The binder covered a largely helical surface near the N-terminus of a transcriptional repressor from Ruminococcus. This surface combined a hydrophobic stretch of isoleucines and aromatic residues, several charged side chains, and neighbouring loops carrying methionine and leucine.

Target sequence: MIINTNRIFRRIIMRYSKQRELVLKTVLENKIHPNAEFVYNTLKEEYPDLSLGTVYRNLNSLVKNDMLRKISIPNGSDCFDGTLAEHQHLVCTQCGKVIDICIPELEKVSNNVLIKTGFTINSSSLAFEGICKECNK

Starting minibinder, 86 residues: MDPMAKMFAVEIARAFEPHLSPSMRGELKFAVIRYLTSGPREAERILEEFLRRVRASYSNGEELAAELRPVFRRGRRVFGAMRRAQ

Backbone model:
């Protein structure tokens, strides 16, 4: 097996930009699954030259490069999640809080779906709806 | 989580896509991030524990470990250099 180590680090260096790091950092530090407008509003005071369009393009580029996941919100703006892959979301129906959860066994569930139906699964989306600990008091 | 460390983790895991399961690539990303952001002694412990799991999980685990180790170590050097340039 041959791993091209030079290619790995050349790609990291070539793909780095301060704007991409700032956008990524903002999503990683704000575990509310922010949308593009939130990221823009968070950054614009310190970085007034950063446009909403640039923020949106950086977010989509980060999704394309697997640095973020896009969460589609019916009737709302798409949100972004920087948690490492293989996480699911819990949505509180009372306060609207979205919480990350890791369920490794879901890989087995996806495989069982393929076995039972013959479908090749290209993507899936799973969210749990309930009442968070704080609202349950 | 350190955003630069995450960039390293994603690119490193992508390079091993043909060789590691999705689950193990997830573990690789966590291991890389912790390796890059920990002190030297802890970083080496993180690397060796990850490599032990790879060796236990794959019939070609020794070959995989031999390819992974220099990638982690070069990653730490490049990460440090990029941090110093800021």
């Amino acid at each position: 097996m041959i791993i091209n180590t030079n290619r790995i680090f050349r790609r990291i260096i070539m793909r780095y930009s301060k704007q991409r790091e700032l956008v990524l950092k903002t999503v990683l530090e704000n575990k509310i699954h922010p949308n593009a407008e939130f990221v823009y509003n968070t950054l614009k005071e310190e970085y007034p030259d950063l446009s909403l369009g640039t923020v949106y393009r950086n977010l989509n580029s980060l999704v394309k490069n697997d640095m973020l996941r896009k969460i589609s919100i019916p009737n709302g703006s798409d949100c972004f999640d920087g948690t490492l892959a293989e996480h699911q979301h819990l949505v509180c129906t009372q306060c609207g809080k979205v919480i990350d959860i890791c369920i490794p066994e879901l890989e087995k569930v996806s495989n069982n779906v393929l076995i039972k139906t013959g479908f090749t699964i290209n993507s899936s989306s799973l969210a749990f709806e309930g009442i968070c600990k704080e609202c349950n008091k | 989580m350190d955003p630069m460390a995450k960039m390293f983790a994603v690119e490193i895991a992508r390079a091993f896509e043909p060789h590691l399961s999705p689950s193990m690539r997830g573990e690789l990303k966590f291991a890389v991030i912790r390796y890059l952001t920990s002190g030297p002694r802890e970083a080496e412990r993180i690397l060796e524990e990850f490599l032990r799991r790879v060796r236990a999980s794959y019939s070609n685990g020794e070959e995989l470990a031999a390819e992974l180790r220099p990638v982690f170590r070069r990653g730490r050097r490049v990460f440090g250099a990029m941090r110093r340039a800021q």

Binder helix 1 lay across target F9, I12, Y16, L24 and M67. Helix 4 ran along the target's N-terminal segment, and helix 2 met target L84. All structures and binding effects described here were predicted by computation, and none was measured. Each design was made from, and compared with, the working design, meaning the best one up to that point.

## Design 1: positions 19 and 71

H19->D/V71->F greatly reduced predicted binding. Binder H19 had rested against target M1, and V71 against target I8, but the variant could not be placed reliably. A carboxylate beside methionine may have been unfavourable, or the phenyl ring too bulky for the valine's space; the two effects were not separated.

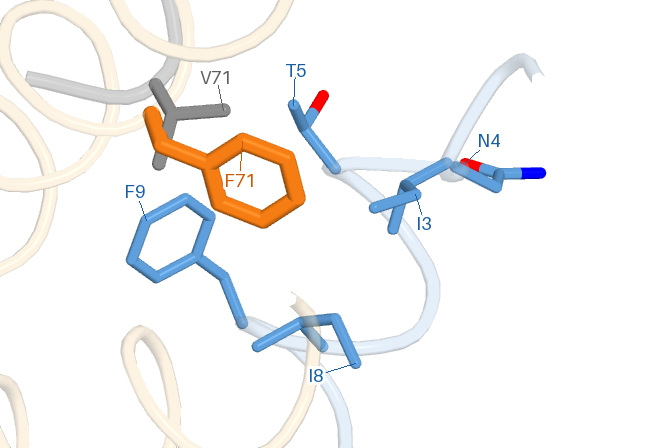
Binder V71->F near target I3, T5, I8 and F9, with the old side chain gray, the new one orange and target residues blue. Here and below, any dashes link polar atoms that lie close in one sampled model; a bond that most other predictions lack is treated as absent in the text.

## Design 2: positions 63 and 86

With E63->V/Q86->K, predicted binding was essentially unchanged. Valine gave up the hydrogen bond from binder E63 to the backbone of target M1. Lysine exchanged hydrogen bonds to target Y16 and E21 for a salt bridge with E21, but sat near the positive target K18. Gains and losses may have cancelled, and neither substitution was kept.

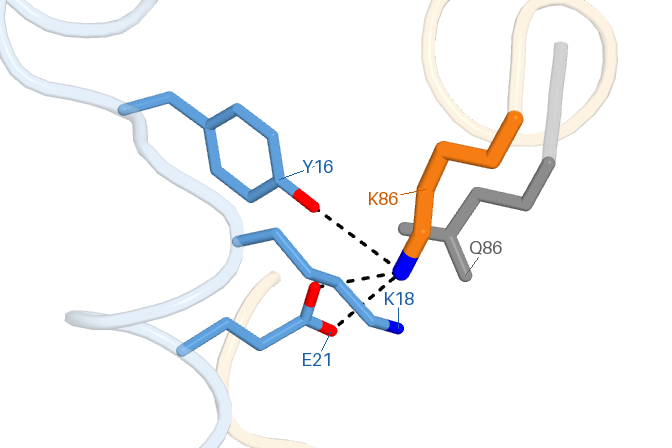
Binder Q86->K beside target Y16, K18 and E21.

## Design 3: positions 14 and 71

R14->K/V71->S ranked better and became the working design. Lysine preserved the arginine's salt bridge with target D66 and hydrogen bond to the N65 backbone, added packing against D66, and no longer lay close to target R11, which may have eased repulsion. Serine left target I8 and only grazed the surface, while nearby binder R74 gained a hydrogen bond to target T5. Either substitution could have supplied the benefit.

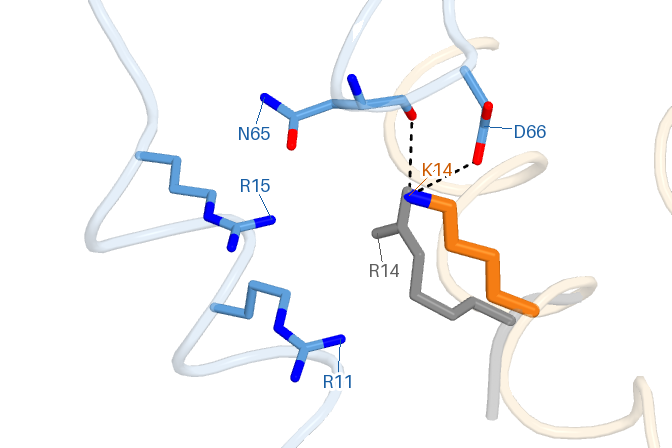
Binder R14->K among target R11, R15, N65 and D66.

## Design 4: position 78

The modelled interaction got stronger with V78->E, which was carried forward. On helix 4, valine had touched target F9 and I13, whereas glutamate touched only F9 and formed no salt bridge. Elsewhere, binder D2 was no longer near the like-charged target E21, but the local contacts do not explain the gain.

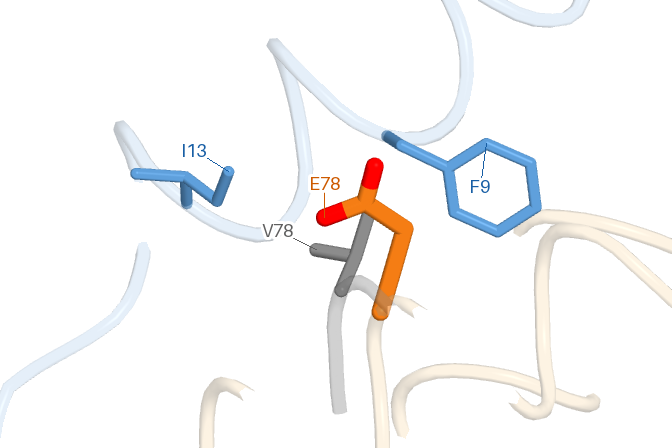
Binder V78->E next to target F9 and I13.

## Design 5: positions 3 and 8

P3->D/F8->W ranked far worse, and no dependable complex emerged. Binder P3 had sat against target E21, L24 and K25, and F8 against target F9 and I12. Aspartate might have been repelled by E21, or tryptophan might have overfilled a site that suited phenylalanine.

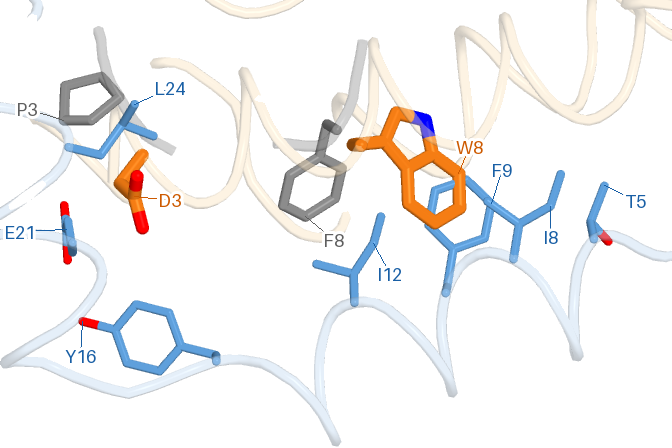
Binder P3->D/F8->W laid onto the earlier design's pose, near target F9, I12, E21 and L24.

## Design 6: position 4

M4->W was predicted to diminish binding sharply. Binder M4 had leaned on target Y16, and with tryptophan the binder's placement became uncertain. A rigid indole probably could not fit where the slender, flexible methionine had.

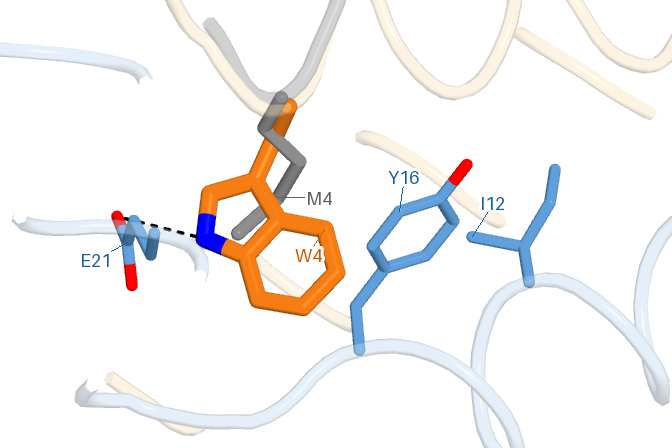
Binder M4->W with target I12, Y16 and E21.

## Design 7: positions 7 and 22

For M7->K/P22->W, the modelled interaction got much weaker. Binder M7 had nestled against target E21, L24 and M67, while P22 touched target N122; the variant had no trustworthy binding geometry. Placing a charge against leucine and methionine is a plausible cause, though the bulky tryptophan may also have contributed.

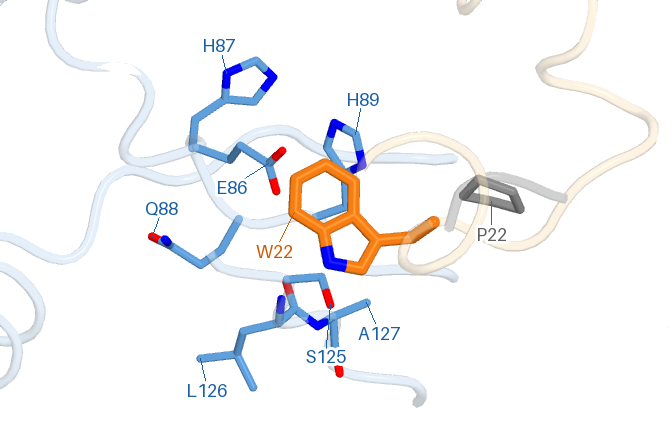
Binder P22->W near target E86 to H89 and S125 to A127.

## Design 8: positions 14 and 30

Predicted binding fell steeply with K14->I/F30->Y. Isoleucine could make neither the lysine's salt bridge with target D66 nor its hydrogen bond to the N65 backbone. Tyrosine only brushed target L84, where phenylalanine had contacted both L84 and A85. The lost polar contacts looked the likelier cause, but this pair alone could not show that.

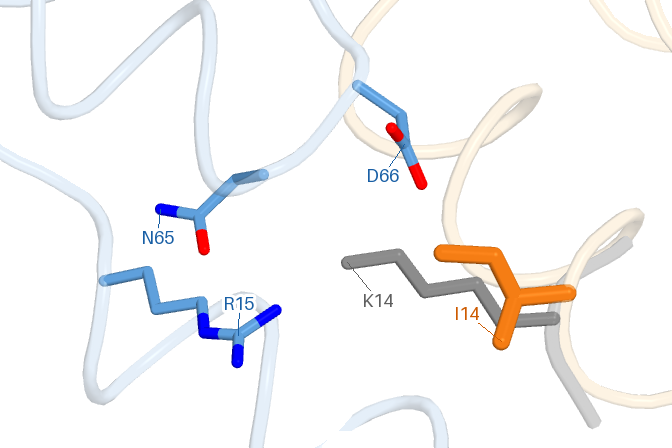
Binder K14->I facing target R15, N65 and D66.

## Design 9: position 3

P3->V ranked far worse. Valine reached the same target residues as proline (E21, L24 and K25), yet binder M4 lost target Y16, and M7 shifted from target L24 to Y16. Proline's constrained backbone may have set the start of helix 1, which would also fit the result with aspartate in design 5.

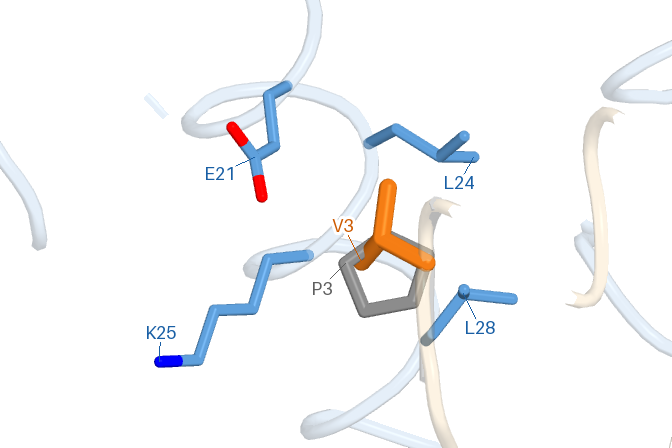
Binder P3->V against target E21, L24, K25 and L28.

## Design 10: positions 30 and 67

F30->E/E67->N left predicted binding about the same and was not adopted. Binder E30 still met target L84, though not A85. Binder N67 stayed against target M1 and I3 but lost I2 and the hydrogen bond to the I3 backbone. Neither the aromatic ring nor that bond appeared essential.

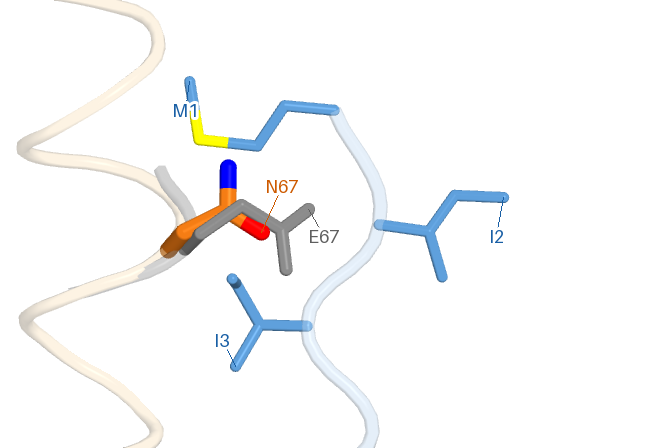
Binder E67->N alongside target M1, I2 and I3.

## Design 11: positions 17 and 19

E17->L/H19->L ranked level with the working design, which stayed in place. In this binder loop, L17 made fuller contact with target N122 than glutamate had, and L19 took over the histidine's contact with target M1. Extra hydrophobicity at this edge seemed to offer little.

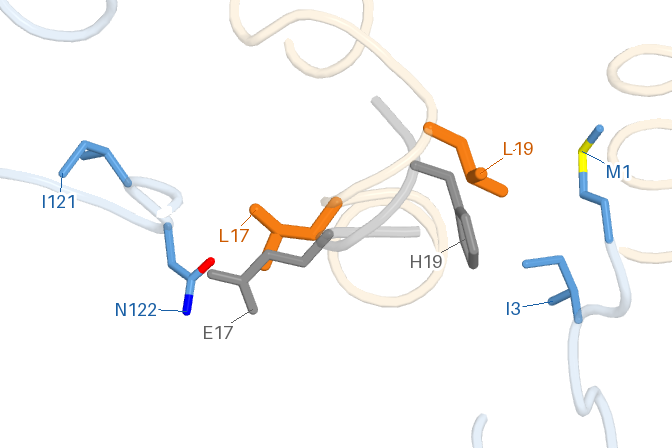
Binder E17->L/H19->L with target M1, I3, I121 and N122.

## Design 12: position 12

I12->K strongly reduced predicted binding. Binder I12 had pressed against the ring of target F9, and the lysine variant found no convincing placement. The likely cost was burying a charged amine in a hydrophobic contact.

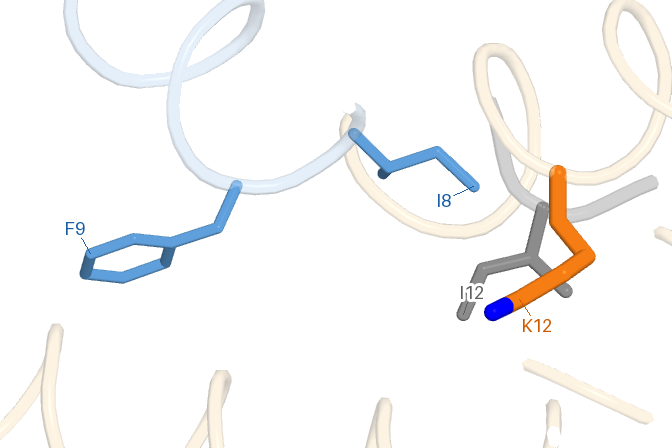
Binder I12->K beside target I8 and F9.

## Design 13: positions 29 and 75

K29->M/G75->A made the modelled interaction much weaker. Methionine kept the lysine's contact with target L84, and alanine met target F9, which glycine had scarcely reached. Contacts with target I2, R11 and A85 disappeared elsewhere. The added methyl group may have nudged helix 4 outward, but neither substitution was tested alone.

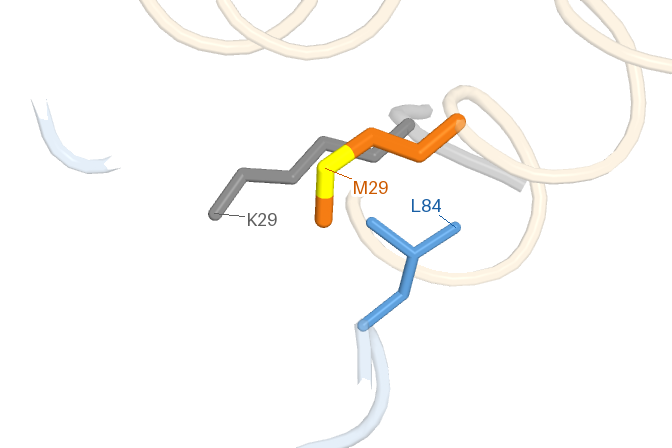
Binder K29->M next to target L84.

## Design 14: positions 30 and 63

Predicted binding was practically unchanged by F30->Y/E63->L, and the pair was set aside. Tyrosine held on to target L84 but not A85, while leucine lost the backbone hydrogen bond and most of the contact with target M1. Tyrosine being tolerated here suggests that K14->I drove the loss in design 8.

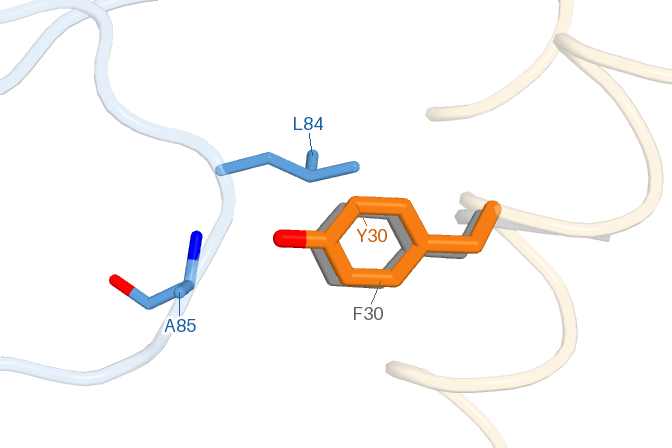
Binder F30->Y by target L84 and A85.

## Design 15: positions 67 and 74

E67->D/R74->Y was predicted to diminish binding greatly. Tyrosine stayed against target T5 and F9 but lacked the arginine's hydrogen bonds to T5 and N6. Aspartate lost target I2 and the bond to the I3 backbone. Since asparagine had shed those same contacts without evident cost in design 10, replacing binder R74 was the more probable cause.

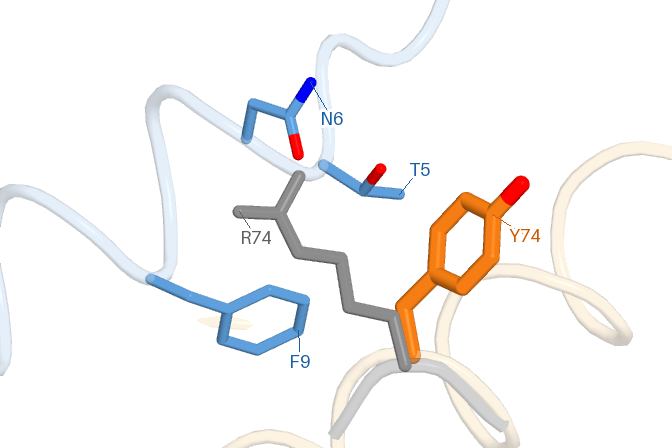
Binder R74->Y among target T5, N6 and F9.

## Design 16: position 16

F16->M ranked worse. Methionine retained the contact with target I3 and added I2, but binder H19 and E63 both moved from target M1 to I2, and E63 lost its hydrogen bond. The rigid ring may have held the target's N-terminus in a more favourable arrangement.

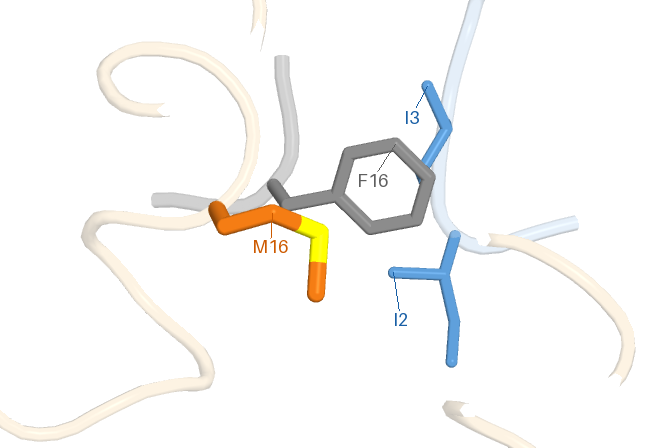
Binder F16->M against target I2 and I3.

## Design 17: positions 6 and 17

K6->Y/E17->R improved predicted binding, and both substitutions entered the working design. Lysine had touched target L28 and M67; the broader tyrosine also reached L24 and L84. It kept the hydrogen bond to the M67 backbone and traded the one to target G82 for bonds to T83. Arginine formed a salt bridge with target D66 and settled against N122, which glutamate had only skimmed. Fuller hydrophobic packing and the new charge pairing could each have helped.

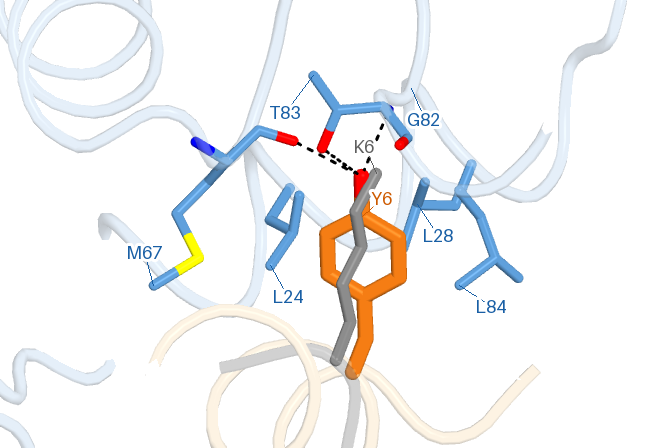
Binder K6->Y amid target L24, L28, M67, G82, T83 and L84.

## Design 18: positions 22 and 23

P22->Y/S23->E made no appreciable difference to predicted binding and was not retained. Proline had hardly touched target E86, whereas tyrosine lay against it and hydrogen-bonded to both E86 and the backbone of target S124. Glutamate, like serine, remained marginal near target E107. The new bonds at this rim may merely have replaced bonds to water.

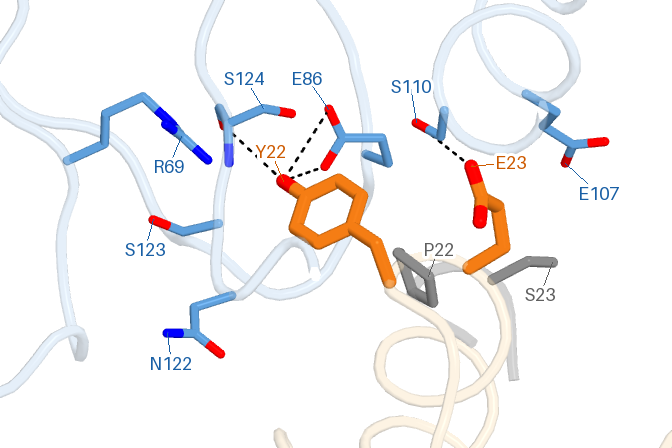
Binder P22->Y/S23->E near target E86, E107, S110 and S124.

## What the predictions favoured

Design 17 was the best overall. It carried K6->Y/R14->K/E17->R/V71->S/V78->E, ranked far better than the start, and had a confidently predicted interface.

Final sequence: MDPMAYMFAVEIAKAFRPHLSPSMRGELKFAVIRYLTSGPREAERILEEFLRRVRASYSNGEELAAELRPSFRRGRREFGAMRRAQ

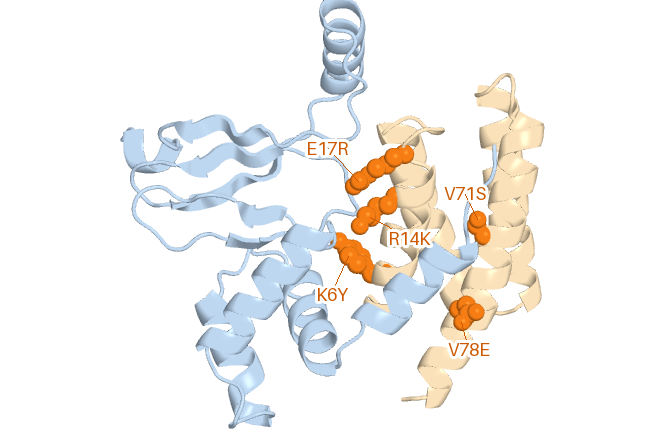
The final complex, with the target pale blue, the binder pale orange and side chains that differ from the start as orange spheres.

The predictions favoured a closely fitted, mostly hydrophobic face on binder helix 1: proline at 3, methionine at 4 against target Y16, isoleucine at 12 against target F9, and phenylalanine at 16 against target I3. Single substitutions supported each of these. Paired substitutions also pointed to keeping binder M7 and F8, and to tyrosine at 6 among target L24, L28, M67 and L84.

Around that face, the preferred designs had lysine at binder position 14 and arginine at 17 to pair with target D66, and arginine at 74 to hydrogen-bond with target T5 and N6, all inferred from paired changes. Glutamate at 78 was favoured for unclear reasons, and serine at 71 was at least compatible. Binder positions 23, 30 and 63 appeared permissive.

The changes to avoid, by these predictions, were adding charge or tryptophan-sized bulk where helix 1 met target F9, Y16 and L24, removing the polar contacts of binder K14 and R74, and possibly enlarging binder residues 71 and 75 beside target I8 and F9.